A phenylalanine stands on a helix of the target, close to a lysine, a histidine and an arginine, so that an oily ring and basic side chains share one small surface. The target is a bacterial HTH arsR-type domain-containing protein, and the binder is a nanobody.

Target sequence: MQQHATDTRLSADQASSLLKALADPTRQRILLQLGKGERCVCDLTSDLDLAQSKLSFHLRVLKESGLVSDRQSGRWIYYRLEPLMIRDLETWLSDLRRHCSTAAAPCCD

Starting nanobody: EVQLVESGGGLVQAGESLRLSCAASGSLSSEYIFGWYRQPPGKQREGVAAIFFFGFTTYAESVKGRFAISKANAKNTVYLQMNSLRPEDTAVYYCKVEDEDGDYWGQGTQVTVSS

Co-folded model of the target and the binder:
Amino acid sequence: MQQHATDTRLSADQASSLLKALADPTRQRILLQLGKGERCVCDLTSDLDLAQSKLSFHLRVLKESGLVSDRQSGRWIYYRLEPLMIRDLETWLSDLRRHCSTAAAPCCD
Amino acid sequence: EVQLVESGGGLVQAGESLRLSCAASGSLSSEYIFGWYRQPPGKQREGVAAIFFFGFTTYAESVKGRFAISKANAKNTVYLQMNSLRPEDTAVYYCKVEDEDGDYWGQGTQVTVSS
């Protein structure tokens, strides 16, 4: 079950969820592997030297945050990074930067 | 290392509401998934709702709009508000918490909805 805003702007709640999903060192290692392309669970387990149950927990967190998706092919499950969700987070960060240099309005009376 | 105790089950009429509670004790990880599952008579256990440590919630399609999951962080308690109950909601309801090291299940609480 996937939710993605129809416009490109994340809500505050969506951005908070993505940031919390990104904050874990184990999930960052998983995301770096998936940044190189789609990977099956077997290769992720081996390459990251993680117990399968630990990997499964972190993949579930990433999937429900919207950062990754899976597909089944035969008996194998493959994961890939969701580039549109990454772009939405990039946009959210860019909005923070865009107007940060704007001078304050003069105070009223 | 986490213990879960469900409460709030019982016998109700179709259309009525129940609120289930799940109290967690022990060492709860800061990153967790709490969930409610149910086992209808003669059927396999199925997921009902989950709440993630970052606040995201998910629901089975059959309960969307009728059930709501929430968590009171100060009490380490997860709730399932079940509205507009139907006879097919009859099941033993289980609380589960999961973290990177494993999962724990509660003992279950019976919910019976008569027509």
């Amino acid at each position: 079950m996937q939710q993605h805003a129809t416009d490109t702007r994340l809500s505050a709640d969506q951005a908070s969820s993505l940031l919390k999903a990104l904050a874990d060192p184990t999930r960052q290692r998983i995301l770096l592997q998936l940044g190189k392309g789609e990977r099956c669970v077997c290769d992720l387990t081996s390459d990251l030297d993680l117990a399968q149950s630990k990997l499964s927990f972190h993949l579930r967190v990433l999937k429900e945050s919207g950062l990754v998706s899976d597909r089944q092919s035969g008996r194998w499950i493959y994961y890939r990074l969701e580039p549109l969700m990454i772009r939405d987070l990039e946009t959210w960060l860019s909005d923070l930067r865009r107007h940060c240099s704007t001078a304050a309005a003069p105070c009223c009376d | 290392e986490v213990q879960l105790v469900e409460s709030g089950g019982g016998l109700v009429q179709a259309g009525e509401s129940l609120r289930l509670s799940c109290a967690a004790s022990g060492s709860l990880s800061s990153e967790y998934i709490f969930g409610w599952y149910r086992q209808p008579p003669g059927k396999q256990r199925e997921g009902v709702a989950a709440i993630f440590f970052f606040g995201f919630t998910t629901y089975a399609e059959s309960v969307k709009g009728r059930f709501a999951i929430s968590k009171a962080n100060a009490k380490n308690t997860v709730y399932l508000q079940m509205n507009s109950l139907r006879p097919e909601d009859t099941a033993v309801y289980y609380c589960k918490v999961e973290d990177e090291d494993g999962d724990y299940w509660g003992q279950g609480t019976q919910v019976t909805v008569s027509s």

Every structure here, and every gain, loss or tie in binding, is a computational estimate rather than a measurement. Residues are numbered sequentially along each chain, not by an antibody scheme. All swaps are in the binder, and each variant is built on and compared with the template, the best design so far.

## Variant 1: F52K+F54T

Both positions lie in CDR2. F52 rests against the target's E64, while F54 touches the target's S17, K20, V61 and S65. The pair likely disfavors complex formation, and strongly. No reliable pose emerges. Trading two rings for polar side chains plausibly removes too much nonpolar surface, though the effects cannot be separated.

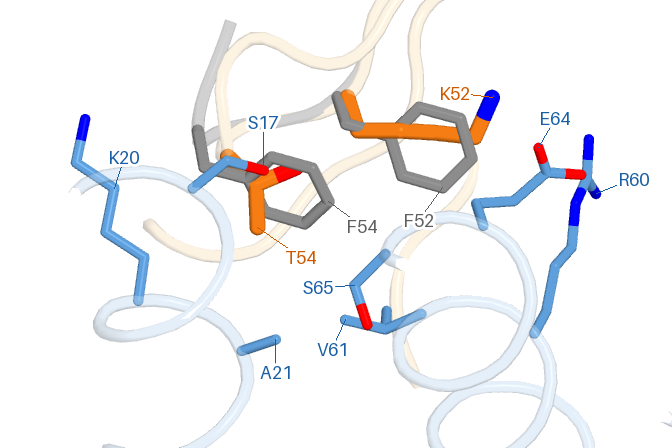
F52K+F54T near target residues S17, K20, V61, E64 and S65, with old side chains in gray, new ones in orange and the target's residues in blue. The close-ups each come from a single predicted structure, whose polar contacts are dashed; the text counts only contacts that most of the models share.

## Variant 2: I33D+E98I

I33 in CDR1 lies against the target's F57 and R60, and E98 in CDR3 forms a salt bridge with that same arginine. Compared with the template, the variant is predicted to bind much more loosely. Its placement is uncertain. Burying an aspartate beside an aromatic ring may be costly, but the E98 ion pair disappears at the same time.

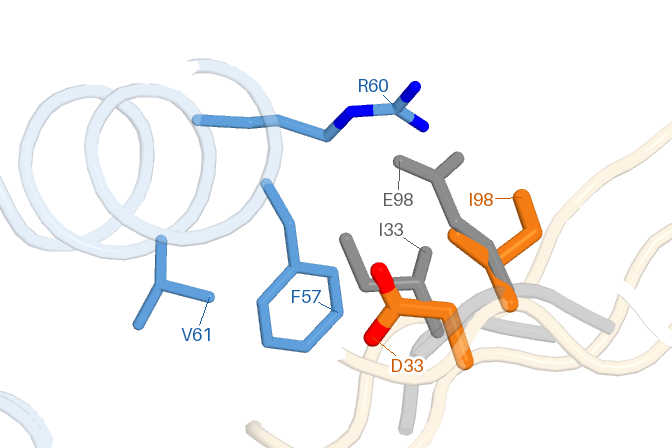
I33D+E98I beside the target's F57, R60 and V61.

## Variant 3: F52W+F53M

These neighboring CDR2 rings meet the target at E64 and V61, respectively. Think of the pair as a predicted downgrade to binding. The model gives no dependable arrangement to inspect. Both replacements are hydrophobic, which suggests that shape matters at one or both positions.

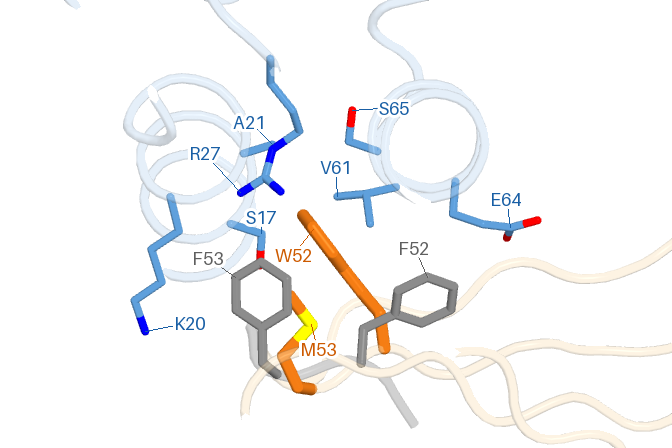
F52W+F53M with the target's K20, V61, E64 and S65.

## Variant 4: I33E+F54S

I33 covers the target's F57 and R60, and F54 spans the target's S17, K20, V61 and S65. This variant is classed as reducing predicted affinity. It cannot be placed with confidence. Each swap makes a nonpolar contact residue polar, so either could be responsible.

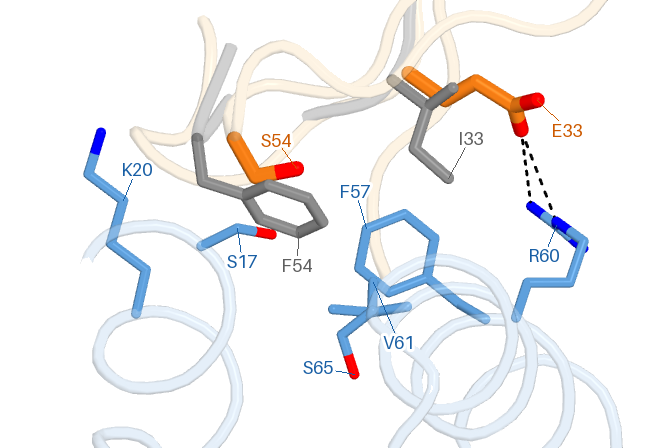
I33E+F54S among target residues S17, K20, F57, R60, V61 and S65.

## Variant 5: T58F+D99E

T58 in CDR2 only grazes the target's E64, and D99 in CDR3 just brushes the target's F57. Relative to the template, the pair is likely neutral for binding. The new F58 finds no lasting partner, and E99 stays marginal. The binder's D101 gains a salt bridge to the target's K54, without an evident net benefit. Both swapped positions appear to sit on the rim.

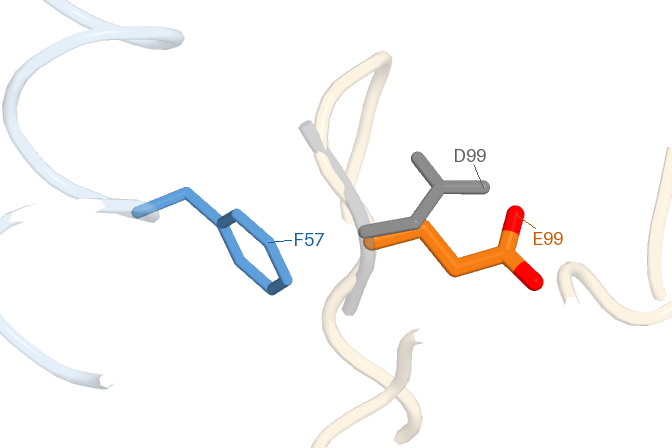
D99E next to the target's F57.

## Variant 6: Y59Q+D101S

Y59 in CDR2 has no persistent contact with the target, and D101 in CDR3 skims the target's K54. These swaps likely leave complex formation unaffected. Neither new side chain engages the target. Together with variant 5, this suggests that a charge at binder position 101 contributes little.

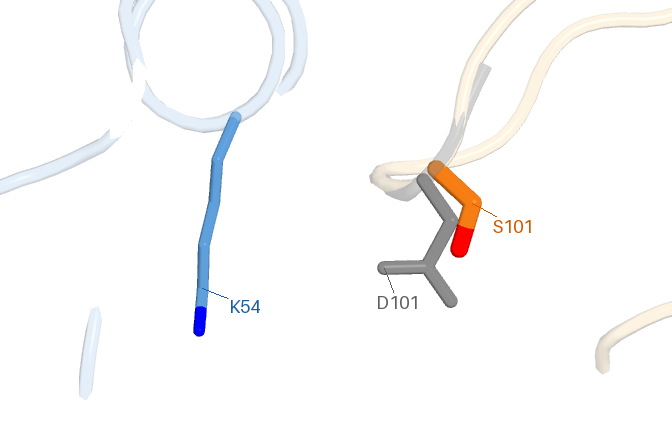
D101S near the target's K54.

## Variant 7: I33L+Y59L

I33 sits against the target's F57 and R60, whereas Y59 makes no regular contact. The computation gives looser binding than for the template, and no trustworthy pose. Leucine branches one carbon farther from the backbone than isoleucine and may fit less well. Since Y59 could be replaced in variant 6, I33L is the likelier cause, although it is not tested alone.

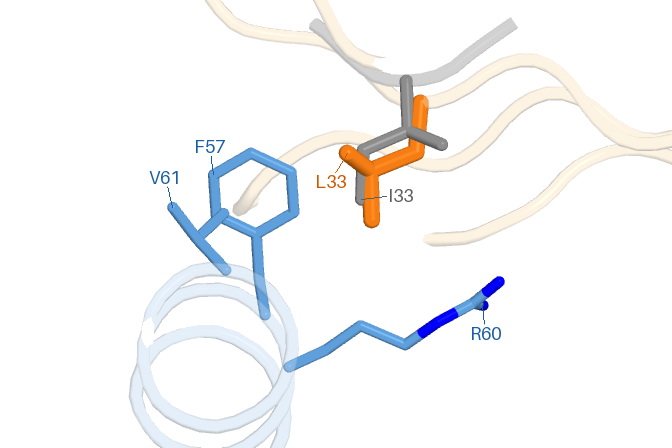
I33L facing the target's F57, R60 and V61.

## Variant 8: F56S

The binder's F56, in CDR2, lays its ring against the target's E64. This swap is a large predicted upgrade to binding. The serine keeps contact with E64 and adds a hydrogen bond to it. A small hydroxyl probably suits the carboxylate better than a bulky ring does, because it replaces some of the hydrogen bonding lost when water is displaced. F56S is carried forward into the new template.

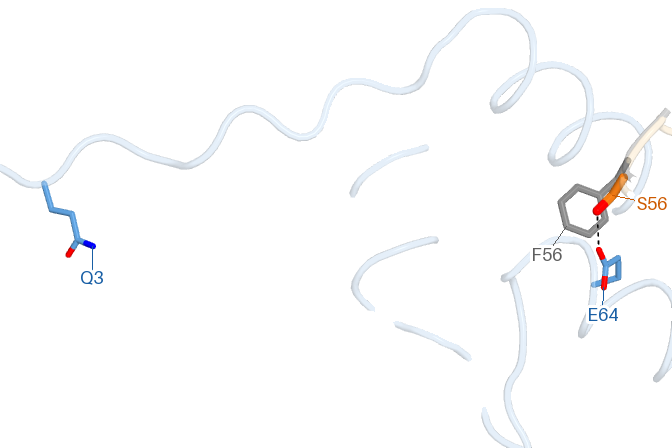
F56S with the target's Q3 and E64.

## Variant 9: F52S

In the current template, F52 contacts the target's R60, V61 and E64. The model classes this swap as strongly affinity-reducing. Serine makes no sustained contact here. The binder's S56 also loses its hydrogen bond to the target's E64, and the binder's E100 no longer rests against the target's H58. The ring apparently helps seat the wider interface, so the same substitution has opposite effects at two positions bordering one glutamate.

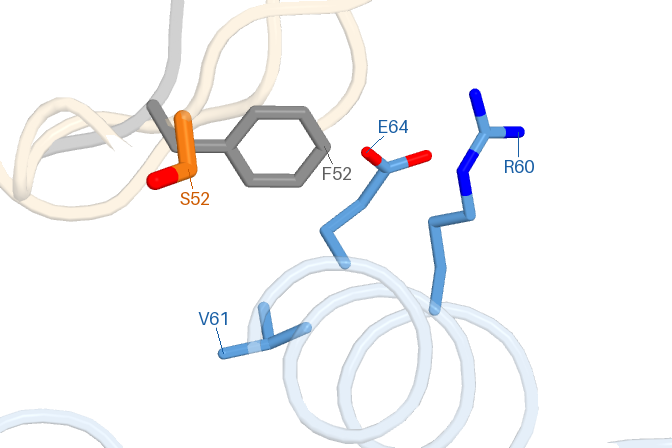
F52S opposite the target's R60, V61 and E64.

## Variant 10: E31D+D99Q

E31 in CDR1 forms a salt bridge with the target's R27 but also lies near the like-charged target residue D24. D99 has only a glancing contact with the target's F57. The pair is likely beneficial for binding.

D31 keeps both charge relationships, Q99 remains peripheral, and the binder's F54 loses touch with the target's V61. These contacts do not explain the gain, and neither swap can claim it alone. Both enter the template.

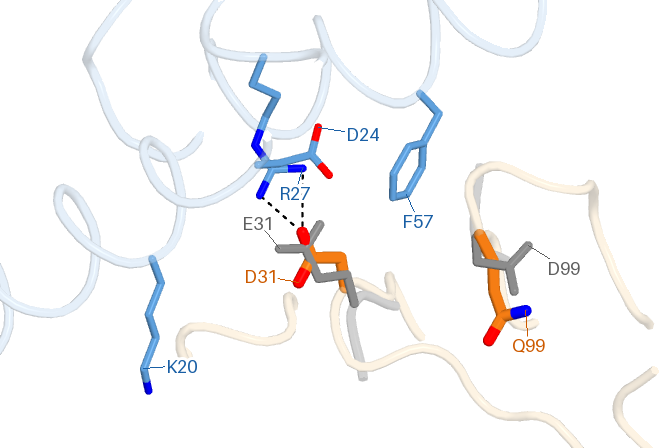
E31D+D99Q with the target's K20, D24, R27 and F57.

## Variant 11: F54K

The binder's F54 now lies among the target's S17, K20, E64 and S65. Lysine here likely disfavors complex formation by a wide margin. It reaches the target's S17, K20, A21 and S65 and even forms a salt bridge with E64. However, the binder's F52 parts from the target's V61, and the binder's S56 loses its packing against E64. The ion pair seems a poor substitute for a broad ring, and a positive charge near the target's K20 may add to the cost.

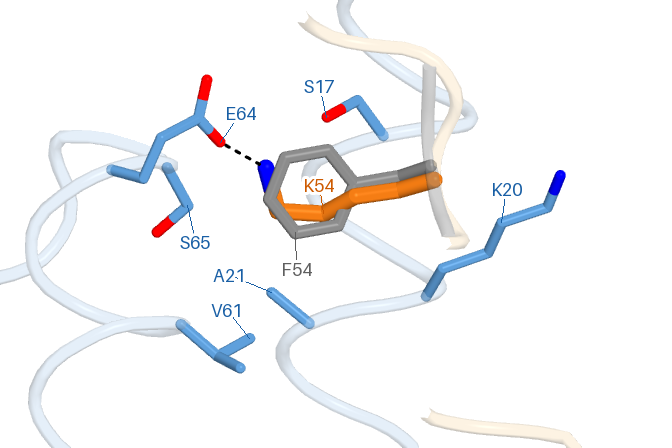
F54K amid target residues S17, K20, A21, E64 and S65.

## Variant 12: T58S

The binder's T58 makes slight contact with the target's E64. Modelled binding is equivalent to the template's. Serine keeps the same faint contact, so the threonine methyl group seems dispensable. This agrees with the tolerance of phenylalanine here in variant 5, and the template keeps T58.

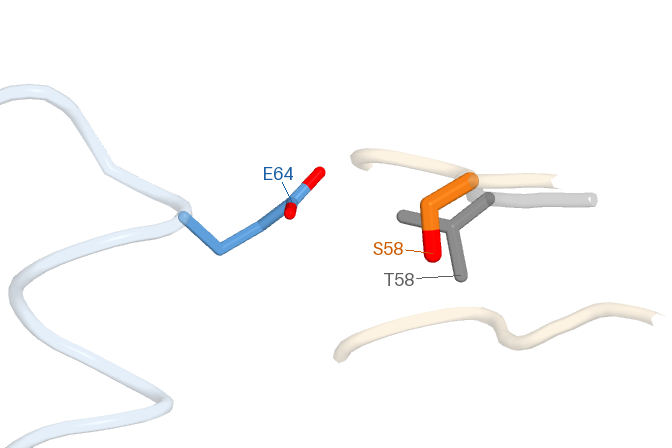
T58S beside the target's E64.

## Variant 13: D31W+F53L

D31 pairs with the target's R27, close to the target's D24, while F53 leans on the target's K20 and V61. The swaps amount to a severe predicted downgrade. No convincing pose is found. Loss of the salt bridge, crowding by tryptophan and loss of the ring at position 53 are all possible causes.

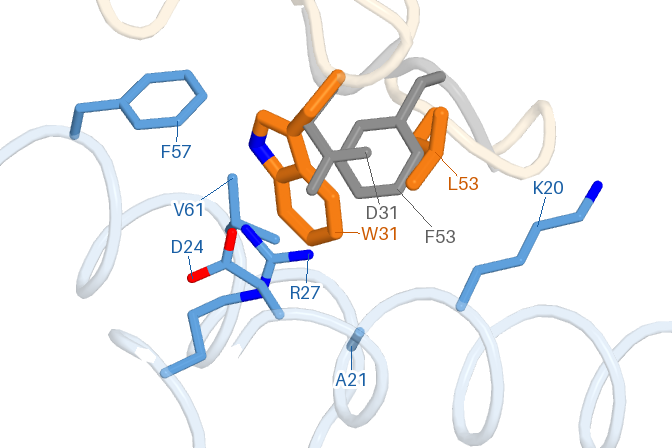
D31W+F53L, laid onto the earlier design's pose, with the target's K20, D24, R27 and V61.

## Variant 14: F54V

This swap again replaces the ring that touches the target's S17, K20, E64 and S65. Its predicted effect is a large reduction in affinity. Valine contacts the target's S17, K20 and A21, with a backbone hydrogen bond to S17, but reaches neither E64 nor S65. The binder's S56 lets go of E64, and its F52 leaves the target's V61. As lysine also fares badly here, the position seems to need the breadth of a ring, beyond length or hydrophobicity alone.

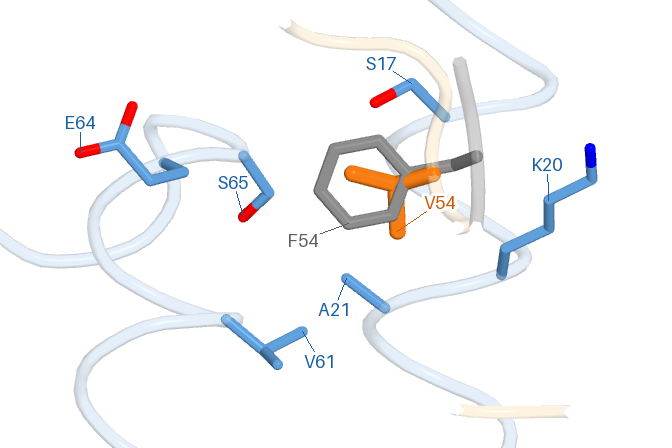
V54 of the F54V variant near the target's S17, K20, A21, E64 and S65.

## Variant 15: E100M

E100 in CDR3 fits against the target's K54, F57 and H58 and hydrogen-bonds to the histidine. Methionine is likely very detrimental to binding. The complex no longer settles into a credible pose. Methionine has similar reach but is uncharged and hydrogen-bonds poorly, so the carboxylate probably anchors the loop in this basic patch.

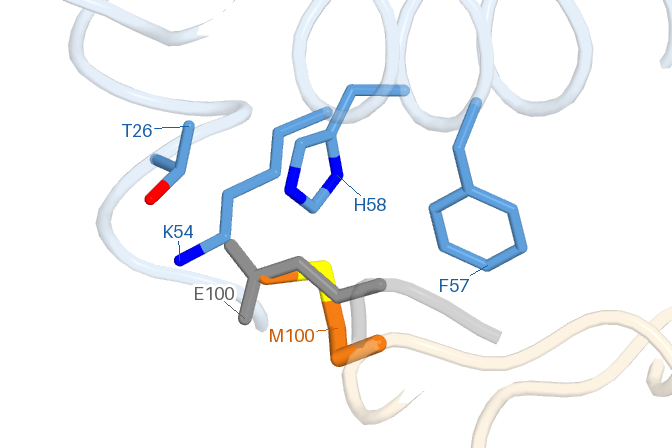
E100M with the target's T26, K54, F57 and H58.

## Variant 16: E98L+E100Y

E98 supplies the salt bridge to the target's R60, and E100 holds the target's K54, F57 and H58. Together the swaps likely disfavor complex formation heavily. L98 settles against the target's F57, but Y100 only skims K54 and F57, and the hydrogen bond to H58 is gone. Given variant 15, losing E100 could account for the result, leaving the effect of E98L unresolved.

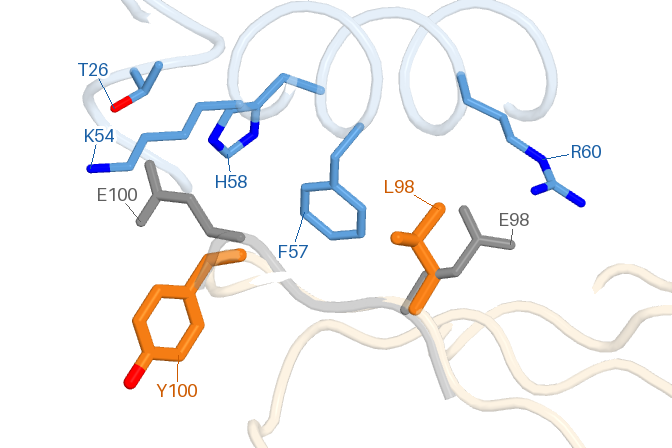
E98L+E100Y alongside the target's K54, F57, H58 and R60.

## Variant 17: I33E

I33 at this stage touches the target's F57, R60 and V61. Glutamate produces far looser predicted binding. It forms a salt bridge with R60 but gives up the nonpolar contacts, which are apparently worth more. The losses in variants 2 and 4, which also put an acid here, fit this reading.

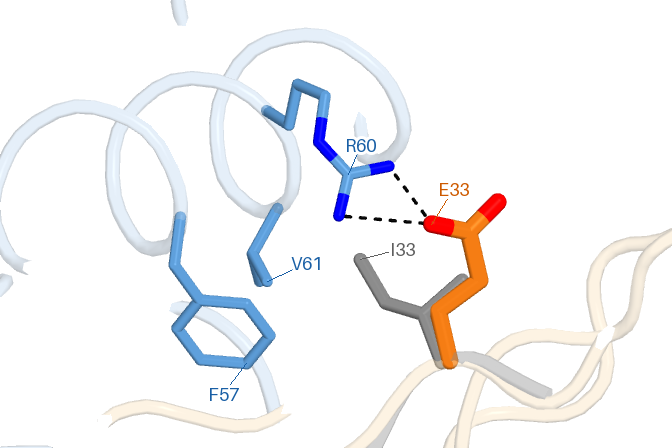
I33E opposite the target's F57, R60 and V61.

## Variant 18: F52L

F52 bridges the target's R60, V61 and E64. Think of leucine as a downgrade in the model. It retains V61 and E64 but misses R60. The binder's F54 regains the target's V61, while the binder's S56 loses its hold on E64. The penalty is milder than for serine in the earlier template, suggesting that an aliphatic side chain does part of the ring's job.

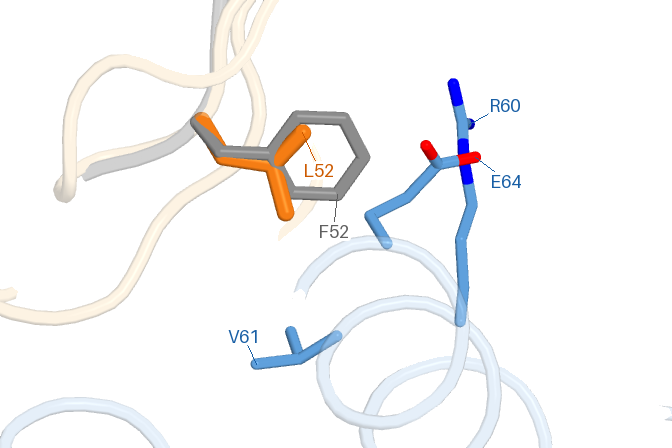
F52L against the target's R60, V61 and E64.

## Variant 19: E98W+D103E

E98 is paired with the target's R60, and D103, also in CDR3, makes no stable contact. This variant is classed as enhancing predicted affinity. W98 spreads over the target's S56, F57 and R60, while E103 stays clear of the target and the binder's F52 loses contact with the target's V61.

An indole can pack against both a phenyl ring and an arginine, which may outweigh the lost salt bridge. The contacts point to E98W, although no variant separates it from D103E. Both swaps are kept.

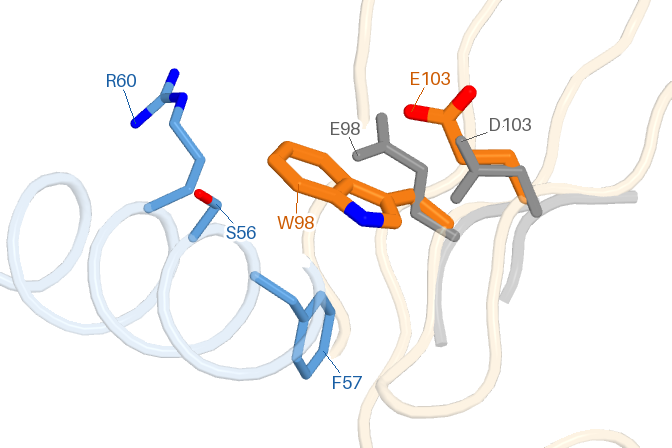
E98W+D103E, with the target's S56, F57 and R60 drawn.

## The resulting design

Variant 19 is the best design overall. It carries E31D+F56S+E98W+D99Q+D103E, has a confidently modelled interface and is predicted to bind far better than the starting nanobody.

Final nanobody: EVQLVESGGGLVQAGESLRLSCAASGSLSSDYIFGWYRQPPGKQREGVAAIFFFGSTTYAESVKGRFAISKANAKNTVYLQMNSLRPEDTAVYYCKVWQEDGEYWGQGTQVTVSS

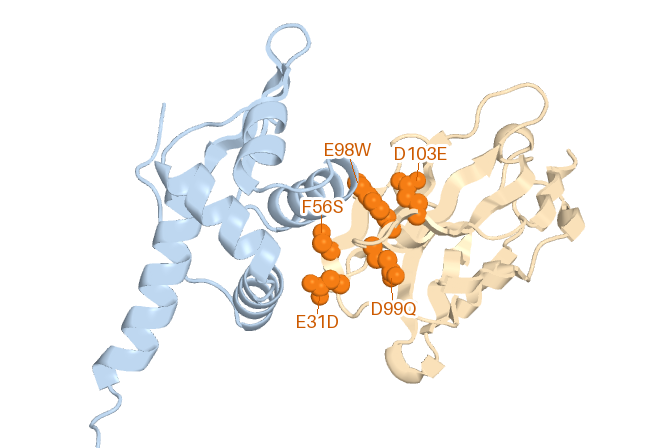
The whole final complex, with the target in pale blue, the binder in pale orange and side chains that differ from the start as orange spheres.

## What this target asks of a binder

The predictions favor nonpolar cover over the target's F57, R60 and V61 and toward its S17 and K20. The binder provides this with isoleucine at 33, phenylalanines at 52 and 54, and probably tryptophan at 98. Its F53 also contributes contacts, though that position is never changed alone.

Polar groups are favored at particular spots: a small hydroxyl at binder position 56 for the target's E64, and glutamate at 100 for the target's H58 and K54. An acid at 31 pairs with the target's R27, but its necessity is less certain. Binder positions 58, 59, 99, 101 and 103 are peripheral and appear more tolerant.

The predictions argue against shrinking the rings at binder positions 52 and 54, restoring a ring at 56, or removing the carboxylate at 100. They also discourage trading well-fitted nonpolar side chains for ion pairs: I33E and F54K each gain a salt bridge, yet each sharply weakens computed binding.